# Mutating a minibinder against a phosphotyrosine phosphatase domain

The starting design is a helical minibinder of 86 residues that rests mainly by its fourth helix on the target, a phosphotyrosine protein phosphatase I domain-containing protein from Pseudomonadota.

Target sequence: MKNVLILCTGNSARSVLGEGLVHHLGAGRFRALSAGSKPMGRVNPFALETLAAHGMALPEARSKSWDEFAKPDSPPIDFVFTVCDSANNEECPYFPGPGVRAHWGIEDPSHVAGDDAAKRAAFELAYQKLRRKVEAFVALDLDALPAAELKQALTDIGKLD

Starting design: DELLDLWEEFKDWFAENYDDKEKMKKILDKLKKYEEKHPDEFSENLKELLKRYEENPDDLDDPFVFSVYEDFFDLAERVEKRRKSQ

Here is the predicted structure of the unmutated complex.
């Protein structure tokens, strides 16, 4: 079981979508985790609604600081994926474990102007973009890839649209 | 600093007093008055959210509040950055 940590600034929207996708599509192989550099403290209800609509409910979702994973007794982290540019550009703390990093940035769906329908559409688009990345990730044969090739594969996955 | 003090008040409300929607309305009323004085500082998204609030001030569901938080955060960061460069 490998630990996958999804990072965004607020840990309220994009990183929660990513956590839900890894949790369900990676079931039995990956443990999904998420955190933020400046956590909002509450999960965005459109993120939860979008996940639930796809059968990917995440009832234990919580907005929390990435410091929770940087303690000496924290579980080792195998993969760290940033899904927003600010989290990718900020110097994050050391996480125990291999911590293979990649940037899987997507646009912030919570800043879309308009009514609730426009916002739901933005969250659906964010979900679909992250789903394509997570599908490619869980399809990797991790045992067959040397470290440099794994890093490159994860980087290439981040470029999927 | 009027805007940054208001942002701290909003954050404290969001974290500790979320159920007190009357307090949120007071904060949003002040933010709207600030917008009238400084419209160029505000994103188009935040202007639309405040217009929606004015039209339906009792319709303060979670999706609306979270949208305000995100755009207010961005506004506060822009104002803070500008003042540090002066």
């Amino acid at each position: 079981m490998k630990n996958v940590l999804i990072l965004c600034t607020g840990n309220s929207a994009r990183s929660v979508l990513g956590e839900g996708l890894v949790h369900h599509l990676g079931a039995g192989r990956f443990r999904a985790l998420s955190a933020g550099s400046k956590p909002m403290g509450r999960v965005n209800p459109f993120a939860l609604e979008t996940l639930a609509a796809h059968g990917m409910a995440l009832p234990e979702a919580r907005s929390k600081s990435w410091d929770e994973f940087a303690k000496p007794d924290s579980p080792p982290i195998d993969f760290v994926f940033t899904v927003c540019d600010s989290a990718n550009n900020e110097e994050c703390p050391y996480f125990p474990g291999p911590g293979v990093r990649a940037h899987w940035g997507i646009e912030d769906p919570s800043h879309v102007a308009g009514d609730d329908a426009a916002k739901r559409a933005a969250f659906e688009l964010a979900y679909q973009k992250l789903r394509r990345k997570v599908e490619a990730f869980v399809a990797l044969d991790l045992d067959a890839l040397p470290a440099a090739e794994l890093k490159q594969a994860l980087t290439d996955i981040g470029k999927l649209d | 600093d009027e805007l940054l003090d208001l942002w701290e008040e909003f954050k404290d409300w969001f974290a500790e007093n979320y159920d007190d929607k009357e307090k949120m309305k007071k904060i949003l009323d002040k933010l709207k008055k600030y917008e009238e004085k400084h419209p160029d500082e505000f994103s188009e998204n935040l202007k639309e959210l405040l217009k929606r609030y004015e039209e339906n001030p009792d319709d303060l569901d979670d999706p609306f509040v979270f949208s305000v938080y995100e755009d207010f955060f961005d506004l506060a960061e822009r104002v803070e950055k500008r003042r540090k460069s002066q």

Binder Phe66 lies against target Met40 and the stretch from Arg42 to Pro45, with binder Phe14, Tyr18 and Tyr69 covering parts of the same patch. Binder Glu70 and Asp74 hydrogen-bond to target His111, and binder Glu77 forms a salt bridge with target Lys38. All structures and binding changes here are computed predictions, not observations.

## 1. Ala15 to Gln

The binder with Ala15 to Gln is predicted to outbind the starting design. Alanine, in helix 1, only grazes target Arg42, whereas glutamine hydrogen-bonds to the backbone of target Met40. Its longer side chain probably helps by bringing an amide within reach of that loop. This variant becomes the working design.

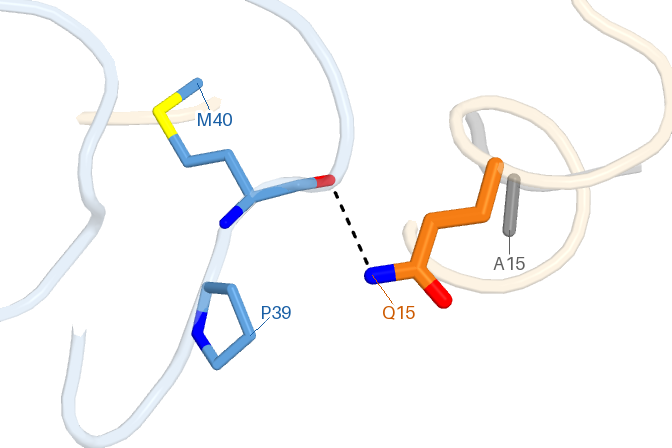
Ala15 to Gln beside target Pro39 and Met40, with the old side chain gray, the new one orange and the target's residues blue. Each close-up shows one of several predicted models, with close polar atoms joined by dashes; some don't hold up in repeat predictions, and the text doesn't count them.

## 2. Asp71 to Asn

When you put Asp71 to Asn into the binder, predicted affinity rises. The aspartate in helix 4 hardly meets target His111, but asparagine rests against it and bonds to its backbone, plausibly because an amide can donate a hydrogen bond where a carboxylate cannot. Helix 3 also engages: binder Asn45 bonds to the same backbone, and binder Glu48 and Leu49 contact target Ala113. Binder Ser67 loses its bond to target Lys119. The mutation is kept.

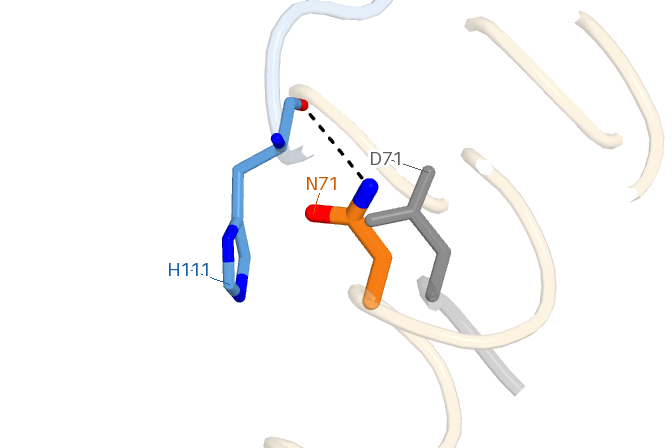
Asp71 to Asn beside target His111.

## 3. Ser67 to Tyr and Asp74 to Tyr

When introduced together, Ser67 to Tyr and Asp74 to Tyr severely impair modelled binding. In the working design, Ser67 hydrogen-bonds to the backbone of target Ser110 and Val112, and binder Asp74 to target His111. The variant cannot be placed reliably and is dropped. Bulky rings may crowd this face of helix 4, though either mutation could be responsible.

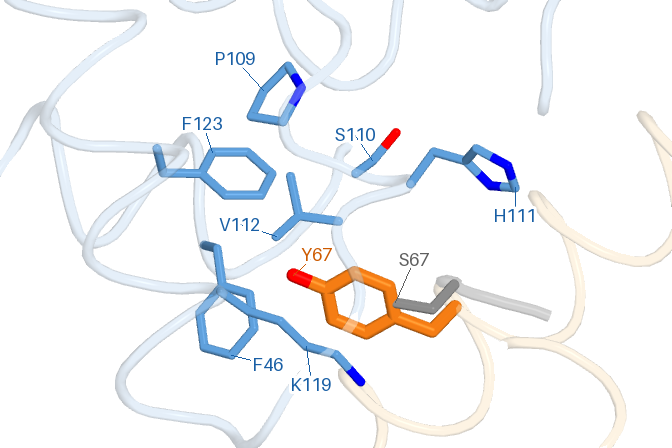
Ser67 to Tyr among target residues including Ser110, Val112 and Lys119.

## 4. Tyr69 to Ile and Glu70 to Gln

Modelling Tyr69 to Ile with Glu70 to Gln suggests far poorer binding. Before the change, these helix 4 neighbours serve separate patches, Tyr69 touching target Met40 and Glu70 engaging target Ser110 and His111. The variant's position is too uncertain to reveal new contacts or assign blame, and neither mutation is kept.

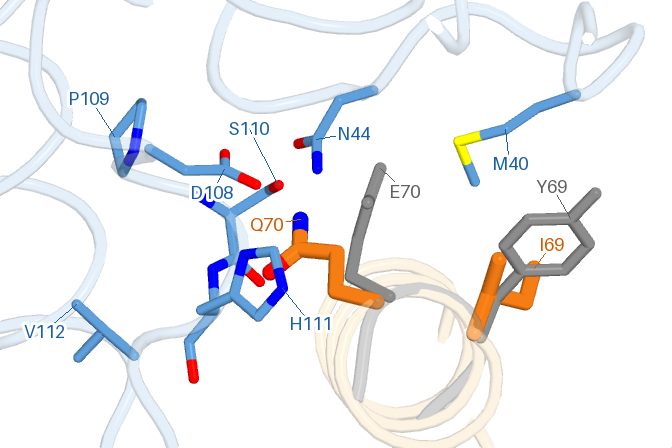
Tyr69 to Ile and Glu70 to Gln, overlaid on the working design near target Met40, Asp108, Ser110 and His111.

## 5. Glu35 to Ala

The predicted consequence of Glu35 to Ala is weakened binding. Neither residue at this helix 2 position keeps contact with the target. Elsewhere, binder Arg52 and Ser67 lose hydrogen bonds to the backbone of target Gly114 and Ser110 respectively, and binder Pro63 leaves target Lys119. The contacts do not explain this action at a distance. Glu35 stays.

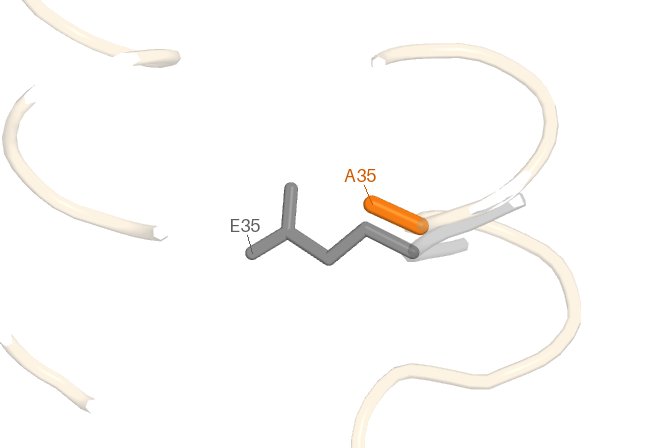
Glu35 to Ala, with no target residue close enough to draw.

## 6. Tyr18 to Asn

Once Tyr18 to Asn is introduced, the modelled interaction weakens. The tyrosine, in a binder loop, lies against target Arg42, while asparagine makes no lasting contact. Binder Asp62 gains a salt bridge to that arginine, but the backbone of binder Gln15 loses its bond to it. Binder Pro63 and Ser67 also release target Lys119 and Ser110 respectively. The losses apparently outweigh the gain, and the working design stands.

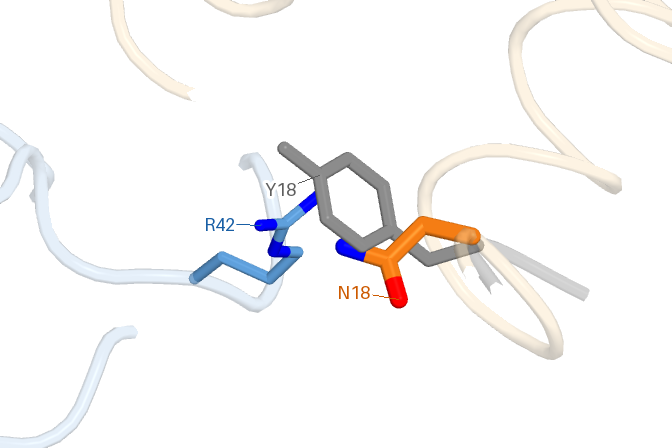
Tyr18 to Asn beside target Arg42.

## 7. Phe66 to Tyr and Asp74 to Glu

The binder with Phe66 to Tyr and Asp74 to Glu is predicted to fall far short of the working design. In helix 4, Phe66 nestles into the target's Met40 loop and Asp74 holds target His111. An added hydroxyl or a longer acid might spoil either fit, but the variant has no dependable placement to confirm this. Both are discarded.

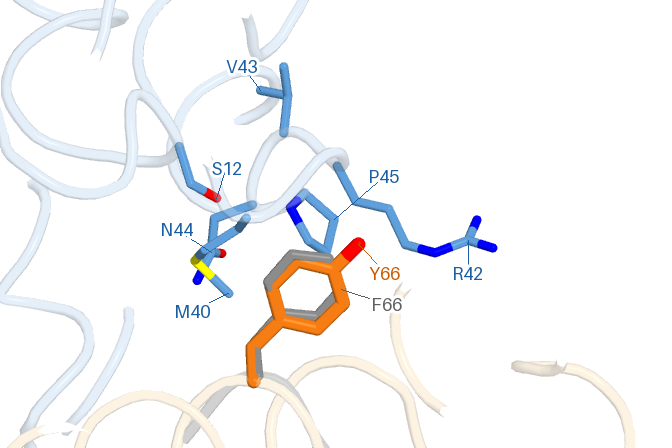
Phe66 to Tyr with target Ser12, Met40 and Arg42 through Pro45.

## 8. Phe66 to Ser

When you put Phe66 to Ser into the binder, computed affinity falls steeply. The phenyl ring contacts target Met40, Arg42, Val43, Asn44 and Pro45, and with serine no clear binding arrangement emerges. This single mutation suggests that the ring is an anchor whose broad nonpolar surface a small polar residue cannot replace. Phe66 is retained.

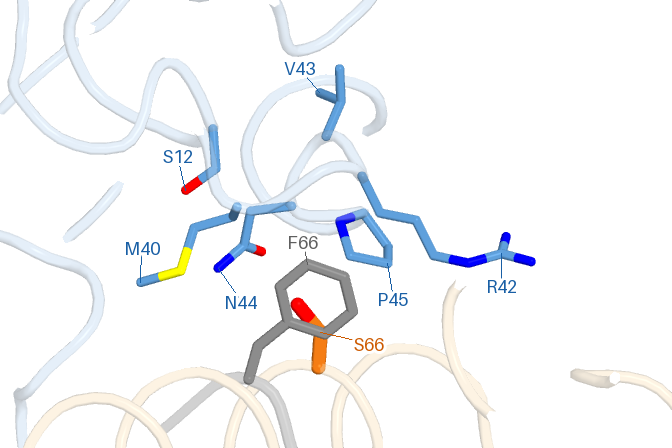
Phe66 to Ser with target Ser12, Met40 and Arg42 through Pro45.

## 9. Glu70 to Asp and Phe73 to Tyr

When introduced into helix 4, Glu70 to Asp and Phe73 to Tyr greatly impair predicted binding. Binder Glu70 hydrogen-bonds to target Ser110 while sitting near the like-charged target Asp108, and binder Phe73 leans on target Thr9 and Lys38. Aspartate keeps the charge with less reach, and tyrosine adds a hydroxyl. Either might do harm, but the new contacts are unresolved. The pair is dropped.

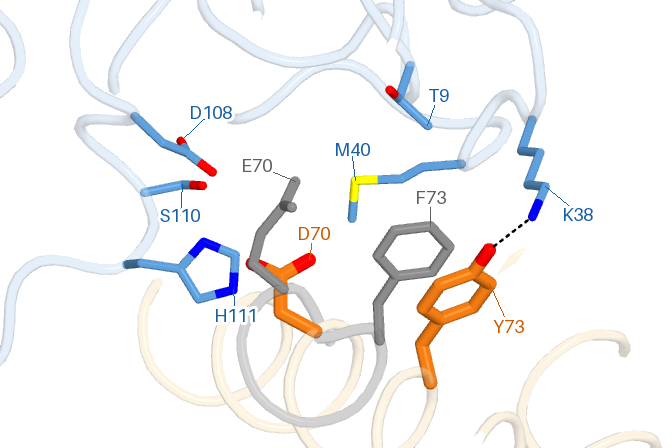
Glu70 to Asp and Phe73 to Tyr near target Thr9, Lys38, Asp108 and Ser110.

## 10. Leu49 to Val and Pro63 to Met

Modelling Leu49 to Val with Pro63 to Met suggests much poorer binding. In helix 3, the shorter valine loses leucine's contact with target Ala113. In helix 4, methionine still meets target Pro45 and Phe46 but, unlike proline, misses Lys119. Binder Glu48 also leaves target Ala113, and binder Ser67 loses its bonds to the target backbone. This side of the interface seems to loosen, and neither mutation is adopted.

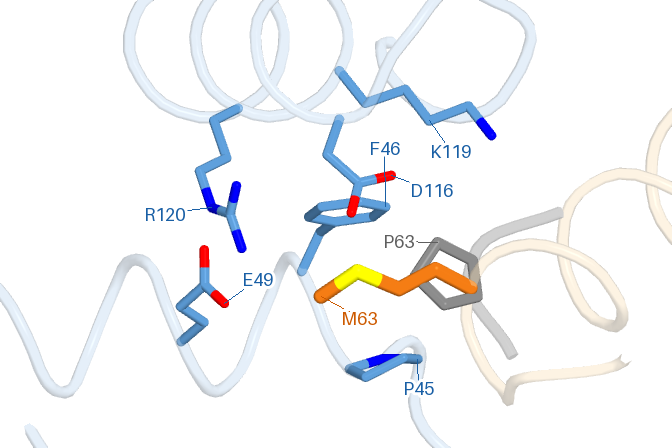
Pro63 to Met among target residues including Pro45, Phe46 and Lys119.

## 11. Gln15 to Asn and Phe66 to Tyr

The expected consequence of Gln15 to Asn with Phe66 to Tyr is greatly weakened binding. Binder Gln15 bonds to the backbone of target Pro39 and Met40, on the loop that binder Phe66 also contacts. Asparagine may be too short, and Tyr66 again accompanies a large loss, though it is not tested alone. The variant finds no trustworthy placement and is set aside.

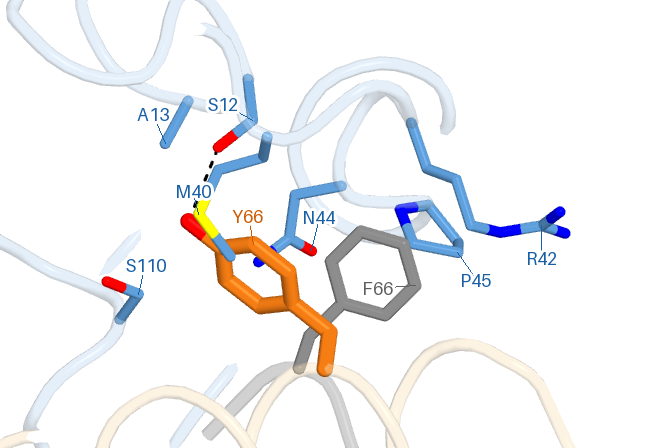
Phe66 to Tyr near target Met40, Arg42, Asn44 and Pro45.

## 12. Trp13 to Tyr and Glu70 to Asp

Once Trp13 to Tyr and Glu70 to Asp are introduced, the predicted interaction weakens sharply. Trp13, in helix 1, has no persistent target contact but may support the binder's fold. Shortening binder Glu70 could disturb its bond to target Ser110 while leaving a charge near target Asp108. With the complex poorly defined, both ideas remain guesses. The working design is unchanged.

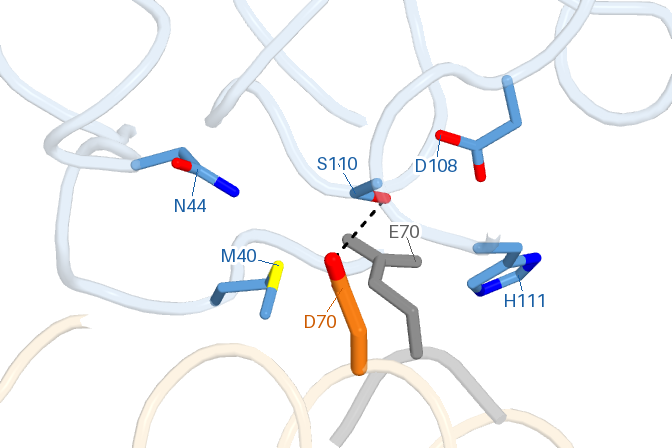
Glu70 to Asp near target Asp108, Ser110 and His111.

## 13. Tyr18 to Asn and Glu70 to Ser

The binder with Tyr18 to Asn and Glu70 to Ser is predicted to outbind the working design. Serine preserves glutamate's packing and hydrogen bonds with target Ser110 and His111 without placing a negative charge near target Asp108. Binder Asn18 and the Gln15 backbone let go of target Arg42, which instead gains a hydrogen bond from binder Asn17 and a salt bridge from binder Asp62. Binder Pro63 loses target Pro45, and binder Ser67 its bond to target Ser110.

Since Tyr18 to Asn alone is unfavorable in trial 6, the gain points to serine, probably through relief of charge repulsion. Neutral glutamine brings no such result in trial 4, but it is larger and comes with Tyr69 to Ile. Both Asn18 and Ser70 are carried forward.

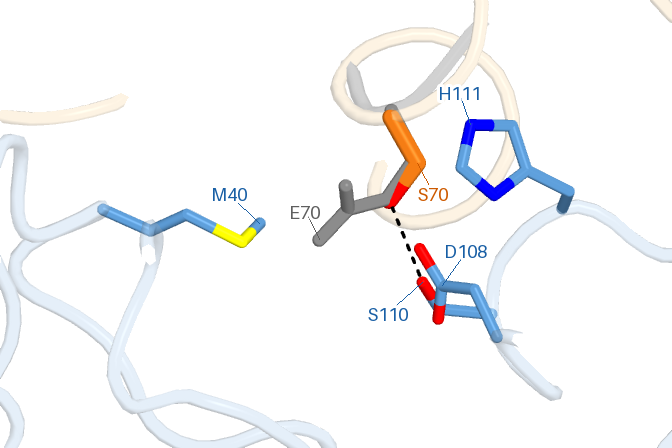
Glu70 to Ser with target Met40, Asp108, Ser110 and His111.

## 14. Glu48 to Asp

When you put Glu48 to Asp into the binder, predicted affinity roughly holds. Glutamate in helix 3 rests on target Ala113, which the shorter aspartate only brushes. That contact seems to contribute little, and Glu48 stays.

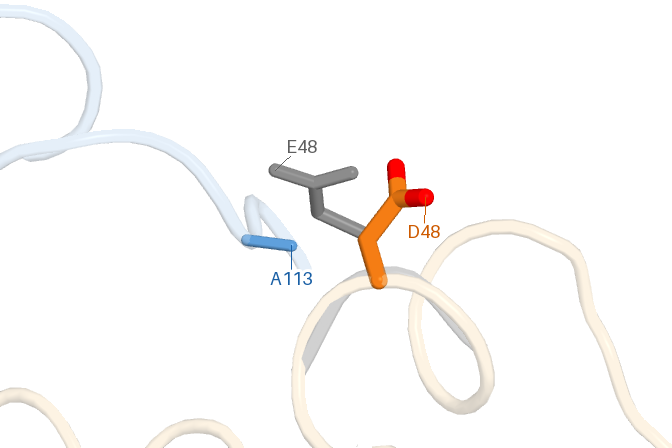
Glu48 to Asp beside target Ala113.

## 15. Asp19 to Glu

When introduced into this binder, Asp19 to Glu has little effect on computed binding. Neither acid at this loop position steadily engages the target. Binder Asn17 loses its hydrogen bond to target Arg42, which suggests that bond is dispensable. The working design keeps Asp19.

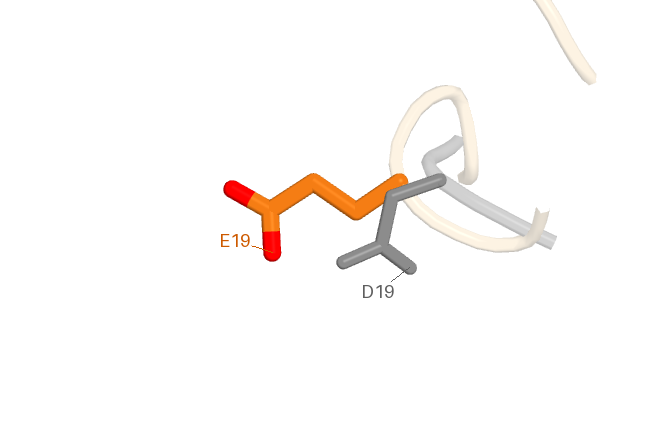
Asp19 to Glu, with no target residue near enough to show.

## 16. Phe14 to Met and Asn71 to Glu

Modelling Phe14 to Met with Asn71 to Glu suggests far poorer binding. Phe14, in helix 1, covers target Met40 and Arg42, and binder Asn71 bonds to the backbone of target His111. Losing either the flat ring or the hydrogen-bond donor could matter, but how the variant sits is uncertain. It is not kept.

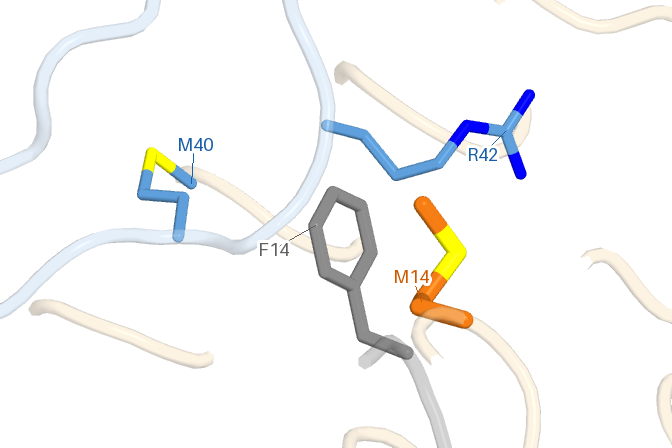
Phe14 to Met beside target Met40 and Arg42.

## 17. Gln15 to Ile

The predicted consequence of Gln15 to Ile is weakened binding. Glutamine bonds to the backbone of target Pro39 and lies against Met40, whereas isoleucine just skims the methionine. Binder Asp74 also loses its packing against target His111. Like the original alanine, isoleucine lacks the polar tip that this site appears to reward. Gln15 remains.

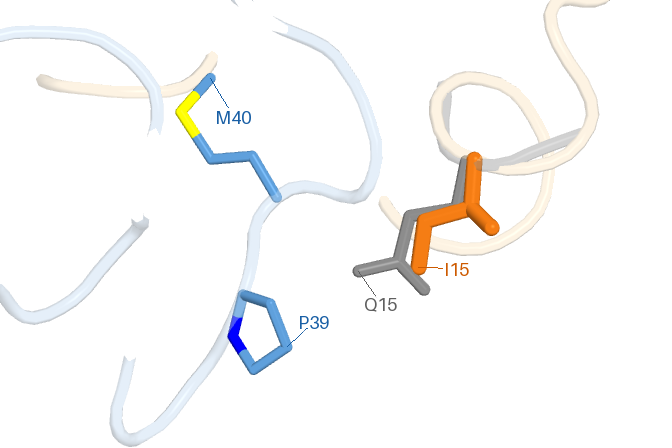
Gln15 to Ile beside target Pro39 and Met40.

## 18. Ser70 to Glu and Asp74 to Glu

Once Ser70 to Glu and Asp74 to Glu are introduced, the modelled interaction weakens greatly. Both glutamates lie near target Asp108, and position 70 gives up its contacts with target Ser110 and His111. Binder Glu74 still bonds to the histidine, and binder Asn45 and Asn71 gain bonds to it, though Asn71 no longer packs against it. Repulsion among the clustered acids is a likely cause, and the pair is dropped.

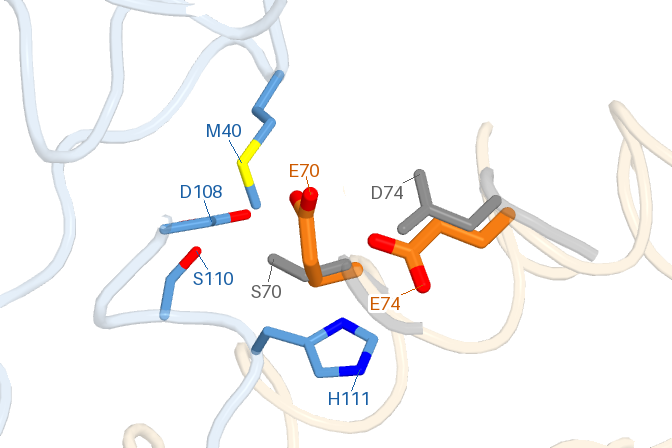
Ser70 to Glu and Asp74 to Glu with target Met40, Asp108, Ser110 and His111.

## What this target wants from a binder

The best design comes from trial 13 and is predicted to bind far better than the start, with a confidently modelled interface. It carries Ala15 to Gln, Tyr18 to Asn, Glu70 to Ser and Asp71 to Asn.

Final design: DELLDLWEEFKDWFQENNDDKEKMKKILDKLKKYEEKHPDEFSENLKELLKRYEENPDDLDDPFVFSVYSNFFDLAERVEKRRKSQ

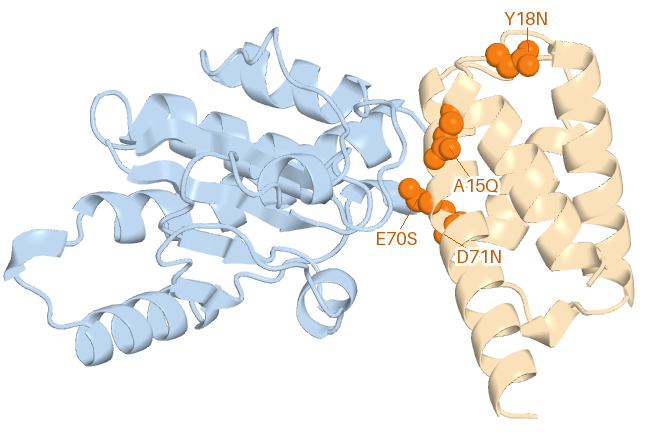
The whole final complex, with the target pale blue, the binder pale orange and side chains that differ from the start as orange spheres.

At the target's Met40 loop, the predictions favor phenylalanine at binder position 66 and a long amide at 15 that reaches the backbone. Binder Phe14, Tyr69 and Phe73 add aromatic packing nearby, although none is tested alone, and binder Asp62 and Glu77 pair with target Arg42 and Lys38 respectively.

Around target Ser110 and His111, they favor compact, neutral hydrogen-bonding residues: serine at binder position 70 and asparagine at 71. Binder Ser67, Asp74, Leu49 and Pro63 also look worth preserving, on the weaker evidence of paired mutations. Binder positions 19 and 48 tolerate either acid.

The predictions argue against replacing the ring at 66 with a small polar residue, putting a nonpolar side chain at 15, or bringing negative charge close to target Asp108.